Researcher: A tyrosine flanked by a leucine and an aspartate marks the site on our target, a halobacterial output domain-containing protein from Haloarculaceae. The binder is a nanobody.

Target sequence: MDPLVEQRVGRDRSLSTAVVELVASVSNTRIETLPPLYDAVDPDLLDGAFARSGTGLIAFPYNGHIVSVSGDRTVAVYEG

Starting nanobody: EVQLVESGGGLVQAGGSLRLSCVASGIKIGDHILAWYRQPPGNERDWVATILDDRTFYADSVKGRFTVSRDNAKNTLYLQMNSLEPEDTATYYCWDQFYQIWGQGTLVTVSS

Here is the predicted structure of the unmutated complex.
């Protein structure tokens, strides 16, 4: 399955912030109208999960999409 | 318990300055998407400013006069308001997108 959009997030940016911005973009809406990120994933867990870096994947549904975040800091958004 | 508490509001003359604070407890706000909104008396809540990562965004009506910032060590969001005008009179709220929580607000009154 190919993502609708994919972005490698620099280490100077929060992964949680990138998820919200990317899903807002794909959904053609503003970030303030999205559901709280906490309902879909713990933002602190997400931002801390790859502190040791390199490996792993977290995937979760958010605003009608499937979002994946990988250890190389790639955020991908798929059709739900 | 996750809370946001605003402070720093008060009465100020036009042309004056205030700095608002929003202290978070129960969460770390450092990487969150955070914003200030304001509700003028008898009106709807309007967006003022947003901070995400190291980027800031402002409503046209406050650009050049207001500055949003944060201090992660104090778990606090700030709004520096300069060159205040009577139309800036409102209750100011901080907001966290990740939890969609609001503070209880702090009143700013700007007199001519």
């Amino acid at each position: 399955m190919d993502p609708l959009v994919e972005q490698r997030v620099g280490r100077d940016r929060s992964l949680s912030t990138a998820v919200v911005e990317l899903v807002a973009s794909v959904s053609n809406t503003r970030i303030e109208t999205l559901p709280p990120l906490y309902d879909a994933v713990d933002p602190d867990l997400l931002d801390g999960a790859f502190a040791r870096s390199g490996t792993g994947l977290i995937a979760f549904p958010y605003n009608g999409h499937i979002v994946s975040v990988s250890g190389d800091r790639t955020v991908a958004v798929y059709e739900g | 318990e996750v809370q946001l508490v605003e402070s720093g509001g008060g009465l100020v003359q036009a042309g004056g300055s205030l700095r608002l604070s929003c202290v978070a407890s129960g969460i770390k706000i450092g990487d969150h998407i955070l914003a200030w909104y304001r509700q003028p008396p008898g009106n709807e809540r309007d967006w003022v400013a947003t901070i995400l990562d190291d980027r800031t965004f402002y409503a046209d009506s406050v650009k050049g006069r207001f500055t949003v910032s944060r201090d992660n060590a104090k778990n606090t969001l700030y709004l520096q308001m300069n060159s205040l005008e009577p139309e800036d009179t409102a209750t100011y709220y901080c907001w966290d997108q990740f939890y969609q929580i609001w503070g209880q607000g702090t009143l700013v009154t700007v007199s001519s």

How do they meet?

Modeller: Every structure and binding verdict here comes from computation, with nothing measured. Numbering runs sequentially along each chain, not by an antibody scheme. That tyrosine is the target's Y38. The binder's CDR3 lies alongside it, with F98 among target S16, V20, L37 and P43. CDR1 meets target T17, V20 and I31, while CDR2 faces the target's charged R13 and E21.

Researcher: With F98->L, does the binder become less sticky toward the target?

Modeller: Yes, it is predicted to be less sticky. Besides its packing, F98 makes backbone hydrogen bonds with target L37 and Y38. The variant has no reliable pose, so I can only infer that leucine fills this hydrophobic patch less well in this sequence.

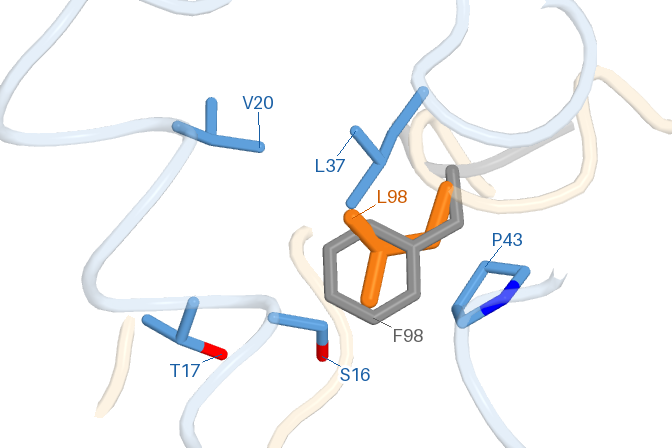
F98->L near target S16, T17, V20, L37 and P43, with the old side chain gray, the new one orange and target residues blue. Each close-up shows one of several predicted models, with close polar atoms joined by dashes; the discussion ignores those that don't recur across predictions.

Researcher: Would replacing the parent sequence with a variant carrying D53->W, Y99->W and Q100->F improve our hit?

Modeller: No, the prediction is a setback. In the parent sequence, D53 in CDR2 forms a salt bridge with target R13, while Y99 and Q100 in CDR3 rest against target Y38 and P36. The variant cannot be placed with confidence. Lost charge or added aromatic bulk could be responsible, but no swap is isolated.

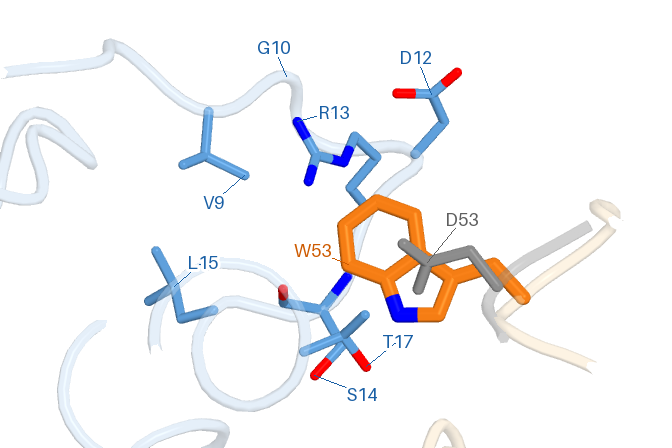
D53->W laid onto the parent sequence's pose, near target R13, S14, L15 and T17.

Researcher: What happens to binding if we go with F98->Y?

Modeller: Predicted binding gets weaker, and no dependable pose emerges. Tyrosine keeps the ring but adds a hydroxyl, which may be awkward to bury near target V20, L37 and P43.

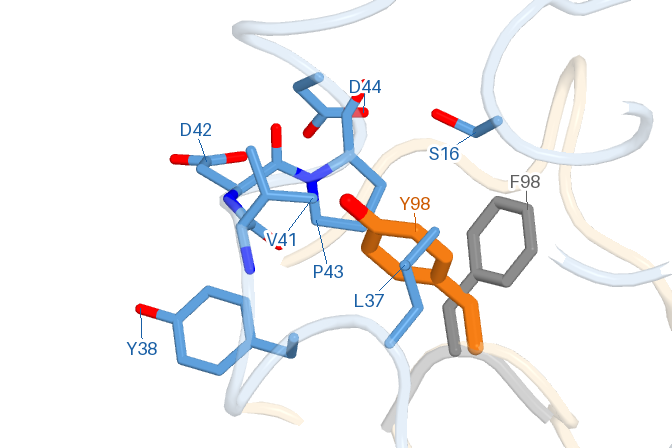
F98->Y laid onto the parent sequence's pose, near target S16, L37, Y38 and P43.

Researcher: Does the Y99->V variant hold on to the target more tightly?

Modeller: Seemingly not; its modelled grip loosens. Binder Y99 lies against target Y38, and a short, branched valine may not reach that ring. The variant's placement is too uncertain to confirm this.

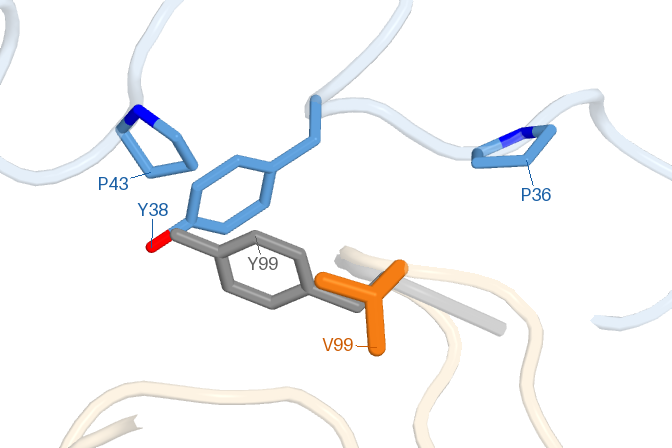
Y99->V near target P36, Y38 and P43.

Researcher: Does F98->T improve binding, or is it a liability?

Modeller: It is a predicted liability. Threonine is small and polar, so it probably covers little of the greasy surface that phenylalanine occupies, though there is no trustworthy pose to inspect. The starting nanobody remains the parent sequence.

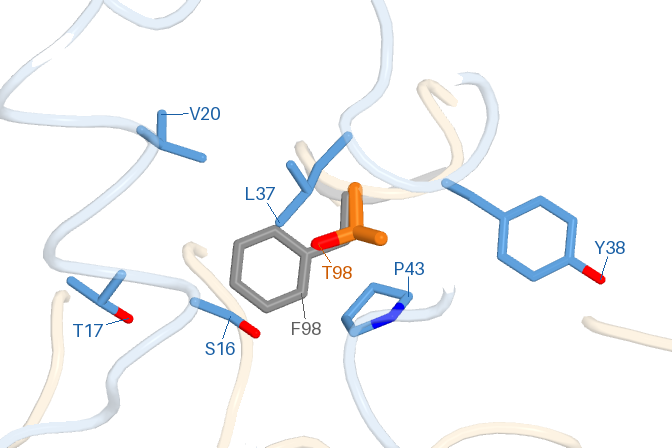
F98->T laid onto the parent sequence's pose, near target S16, V20, L37 and P43.

Researcher: With L52->P in CDR2, does the binder become less sticky?

Modeller: No, it is predicted to become far stickier, and this variant becomes the parent sequence. Leucine presses against target T17 and E21, whereas proline only grazes them. Binder Y37 gains a hydrogen bond to target E32, and binder Q100 gains one to that residue's backbone. Binder D53 loses its salt bridge with target R13, but also its unfavorable closeness to target E21. A compact, rigid proline may let the binder settle differently.

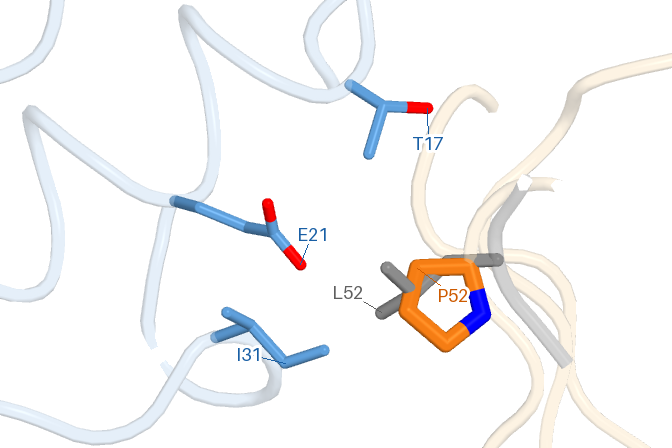
L52->P near target T17, E21 and I31.

Researcher: With P52 in place, would adding F98->L improve our hit?

Modeller: No, it is a large computed setback. F98 still sits among target S16, V20, L37 and P43, and with leucine the complex has no well-defined arrangement. The ring apparently still matters in this background.

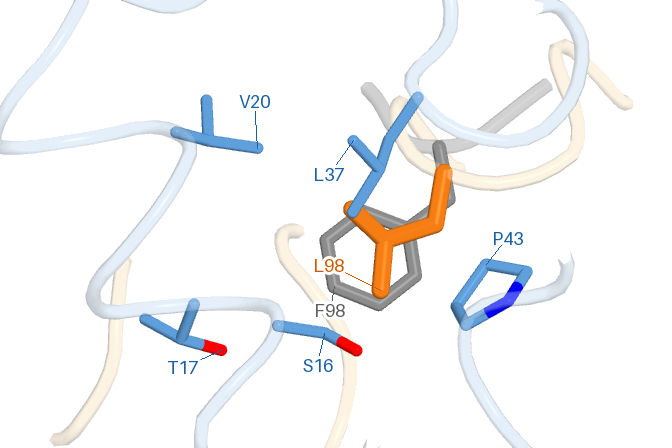
F98->L near target S16, T17, V20, L37 and P43.

Researcher: What happens if we go with Y99->Q?

Modeller: Predicted binding gets much weaker. The packing against target Y38 disappears, and glutamine finds no lasting partner. The pose shifts, and binder D31 in CDR1 loses its contact with target S14 and its backbone hydrogen bond to target T17, though it also escapes the like charge of target D47. Here the tyrosine may help orient the whole binder.

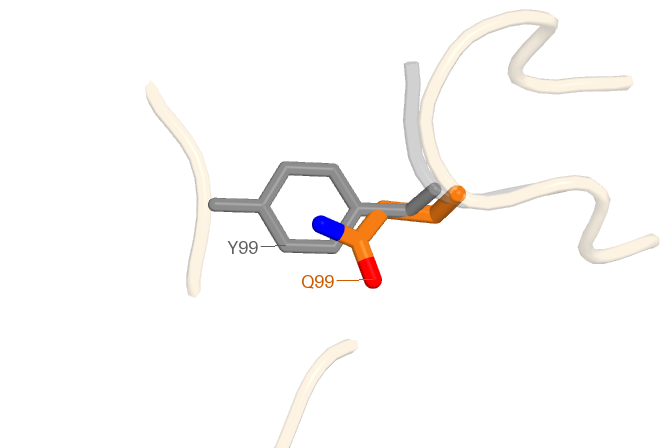
Y99->Q with the old binder laid onto the new pose and no target residue close enough to draw.

Researcher: Does the Y99->E variant hold on more tightly?

Modeller: Seemingly not; its predicted grip loosens. Glutamate makes no consistent contact in place of the one with target Y38, and the binder adopts a different pose. A negative charge may be unwelcome near the target's acidic D39 and D44, but neutral replacements also fare worse, so losing the ring is the simpler inference.

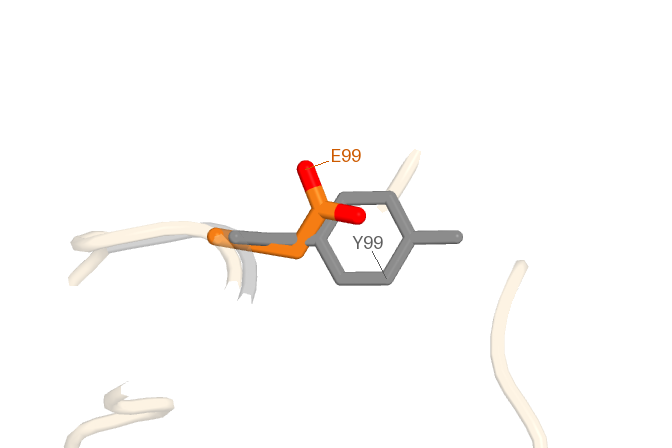
Y99->E with the old binder laid onto the new pose and no target residue near enough to show.

Researcher: Do P52->L, D53->E and F98->L together improve binding, or are they a liability?

Modeller: They are a large predicted liability, with no credible pose. The variant undoes the helpful proline and repeats a swap at 98 that hurts on its own. It also lengthens binder D53, which touches target R13 and T17 and hydrogen bonds to the backbone of target S14. Their shares cannot be separated.

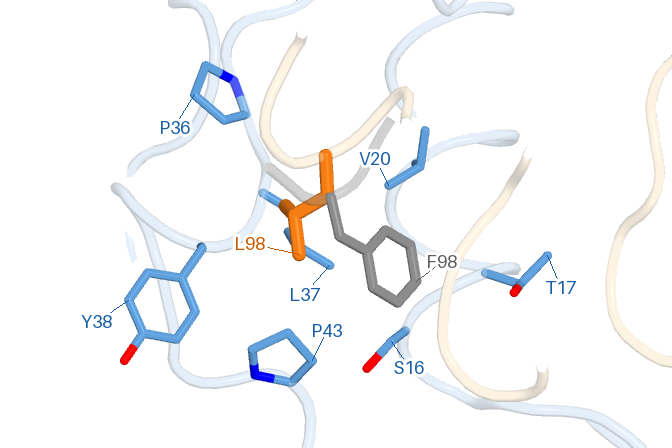
F98->L laid onto the parent sequence's pose, near target S16, V20, L37, Y38 and P43.

Researcher: With P52->S, F98->L and Q100->N, does the binder become less sticky?

Modeller: No, it is modelled as stickier, and all three swaps enter the parent sequence. Serine hydrogen bonds to target E21, which proline only brushes. L98 keeps the packing with target S16, L37 and P43 and the backbone bond to Y38, but gives up V20 and the backbone bond to L37. N100 stays against target P36 without glutamine's bonds to the backbone of target E32 and L34.

Elsewhere, binder D53 regains its salt bridge with target R13, and binder D31 replaces it as a hydrogen-bond partner of target S14. At target E32, packing from the binder's framework W47 appears as the bond from binder Y37 goes. Since F98->L alone hurts, one or both accompanying swaps probably compensate.

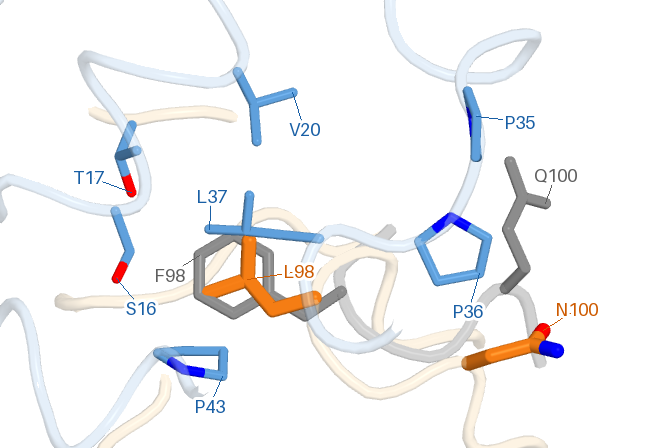
F98->L and Q100->N near target S16, V20, P36, L37 and P43.

Researcher: Would moving to a variant with D31->N, D53->K and L98->Y improve our hit?

Modeller: No, a large setback is expected. Binder D31 bonds through its backbone to target S14 and T17, and binder D53 pairs with target R13. Lysine could repel that arginine, and tyrosine may again suit the hydrophobic patch poorly. Without a reliable pose, both ideas remain guesses.

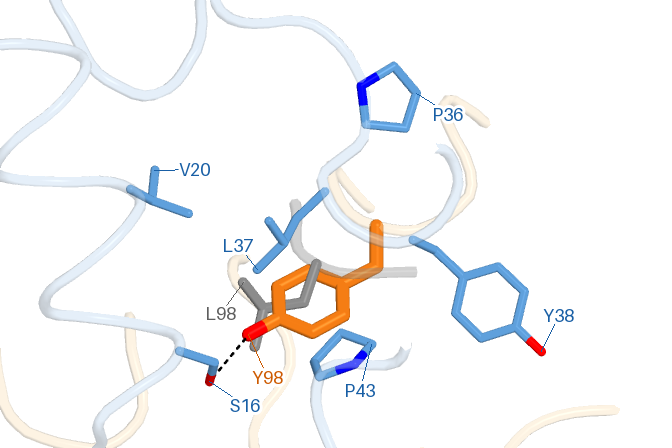
L98->Y near target S16, V20, L37, Y38 and P43.

Researcher: What happens to binding with N100->L?

Modeller: It gets much weaker in the prediction. Both side chains lie against target P36, so the contacts do not explain the drop. A small polar amide may simply suit this part of the loop better.

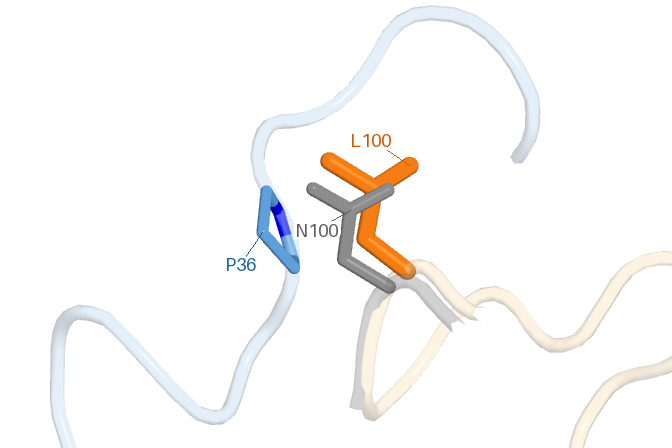
N100->L beside target P36.

Researcher: Does a variant with T50->F, D53->I and L98->A hold on more tightly?

Modeller: Seemingly not; its computed grip loosens greatly. In CDR2, F50 rests against target I31 and E32, where threonine only skims E32. I53 touches target R13 and T17 but cannot form the salt bridge. A98 keeps target L37 and P43 but loses S16, and binder Y99 trades packing with target Y38 for D44. The new contacts apparently fail to offset the losses, though no single swap can be blamed.

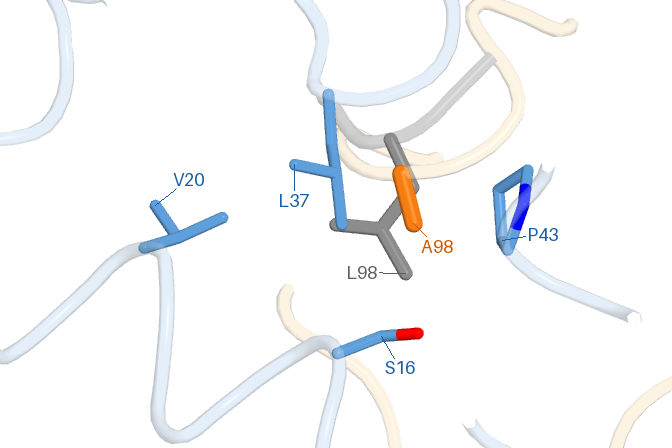
L98->A near target S16, V20, L37 and P43.

Researcher: On the present parent sequence, does Y99->Q improve binding, or is it a liability?

Modeller: It improves predicted binding and is carried forward. Here Y99 touches target Y38 and P43 and hydrogen bonds to target D44. Glutamine keeps only the P43 contact, but binder Q97 gains a backbone-to-backbone hydrogen bond with target L37. The slimmer side chain may let CDR3 lie closer to the target's backbone. The same swap is very costly alongside binder P52, F98 and Q100, so its value depends on context.

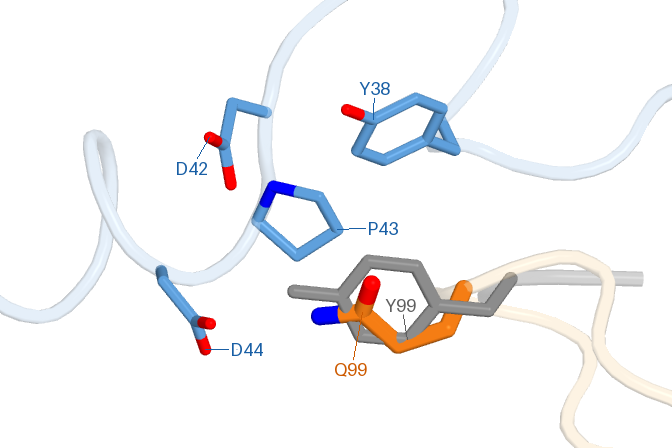
Y99->Q near target Y38, D42, P43 and D44.

Researcher: With S52->T, D53->E and L98->K, does the binder become less sticky?

Modeller: Yes, far less sticky by prediction. T52 keeps the hydrogen bond to target E21, and E53 keeps the salt bridge with target R13. K98 gains hydrogen bonds to target S14, S16 and T17 and a salt bridge with target D47, but loses the packing against target L37. Binder R55 also loses its salt bridge with target E21, binder D54 comes near that like charge, and binder D31 loses its bond to target S14. These changes, perhaps with the cost of partly burying lysine, may outweigh the new polar contacts.

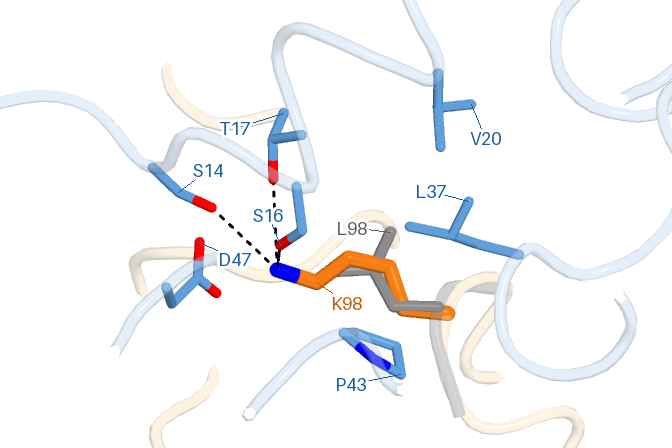
L98->K near target S14, S16, T17, L37, P43 and D47.

Researcher: Which design comes out best overall?

Modeller: The one carrying L52->S, F98->L, Y99->Q and Q100->N. It is predicted to bind far better than the start, and its interface is modelled with confidence.

Final sequence: EVQLVESGGGLVQAGGSLRLSCVASGIKIGDHILAWYRQPPGNERDWVATISDDRTFYADSVKGRFTVSRDNAKNTLYLQMNSLEPEDTATYYCWDQLQNIWGQGTLVTVSS

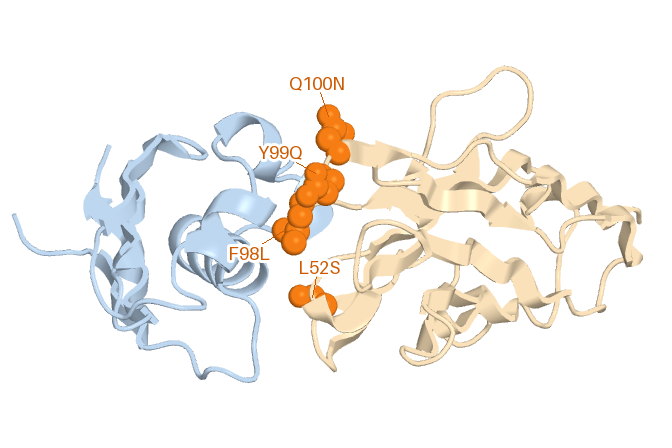
The whole final complex, with the target pale blue, the binder pale orange and side chains that differ from the start as orange spheres.

Researcher: What does this target want from a binder?

Modeller: The predictions favor a CDR3 whose positions 97 and 98 pair backbone to backbone with target L37 and Y38. Binder position 98 does best with a sizeable hydrophobic side chain: phenylalanine in the earlier backgrounds, or leucine alongside S52 and N100. Position 99 prefers tyrosine in the former setting and glutamine in the latter, and position 100 prefers asparagine to leucine.

In CDR2, they favor a compact residue at 52, with binder D53 and R55 complementing target R13 and E21. In CDR1, the best model keeps D31's backbone bonded to target S14 and T17, and I33 against target T17, V20 and I31.

They disfavor tyrosine or threonine at binder position 98. Alanine or lysine there, and replacements for binder D53, also look risky, though they appear only in combined swaps. Extra contacts alone do not ensure better predicted binding, and a swap that hurts one parent sequence can help another.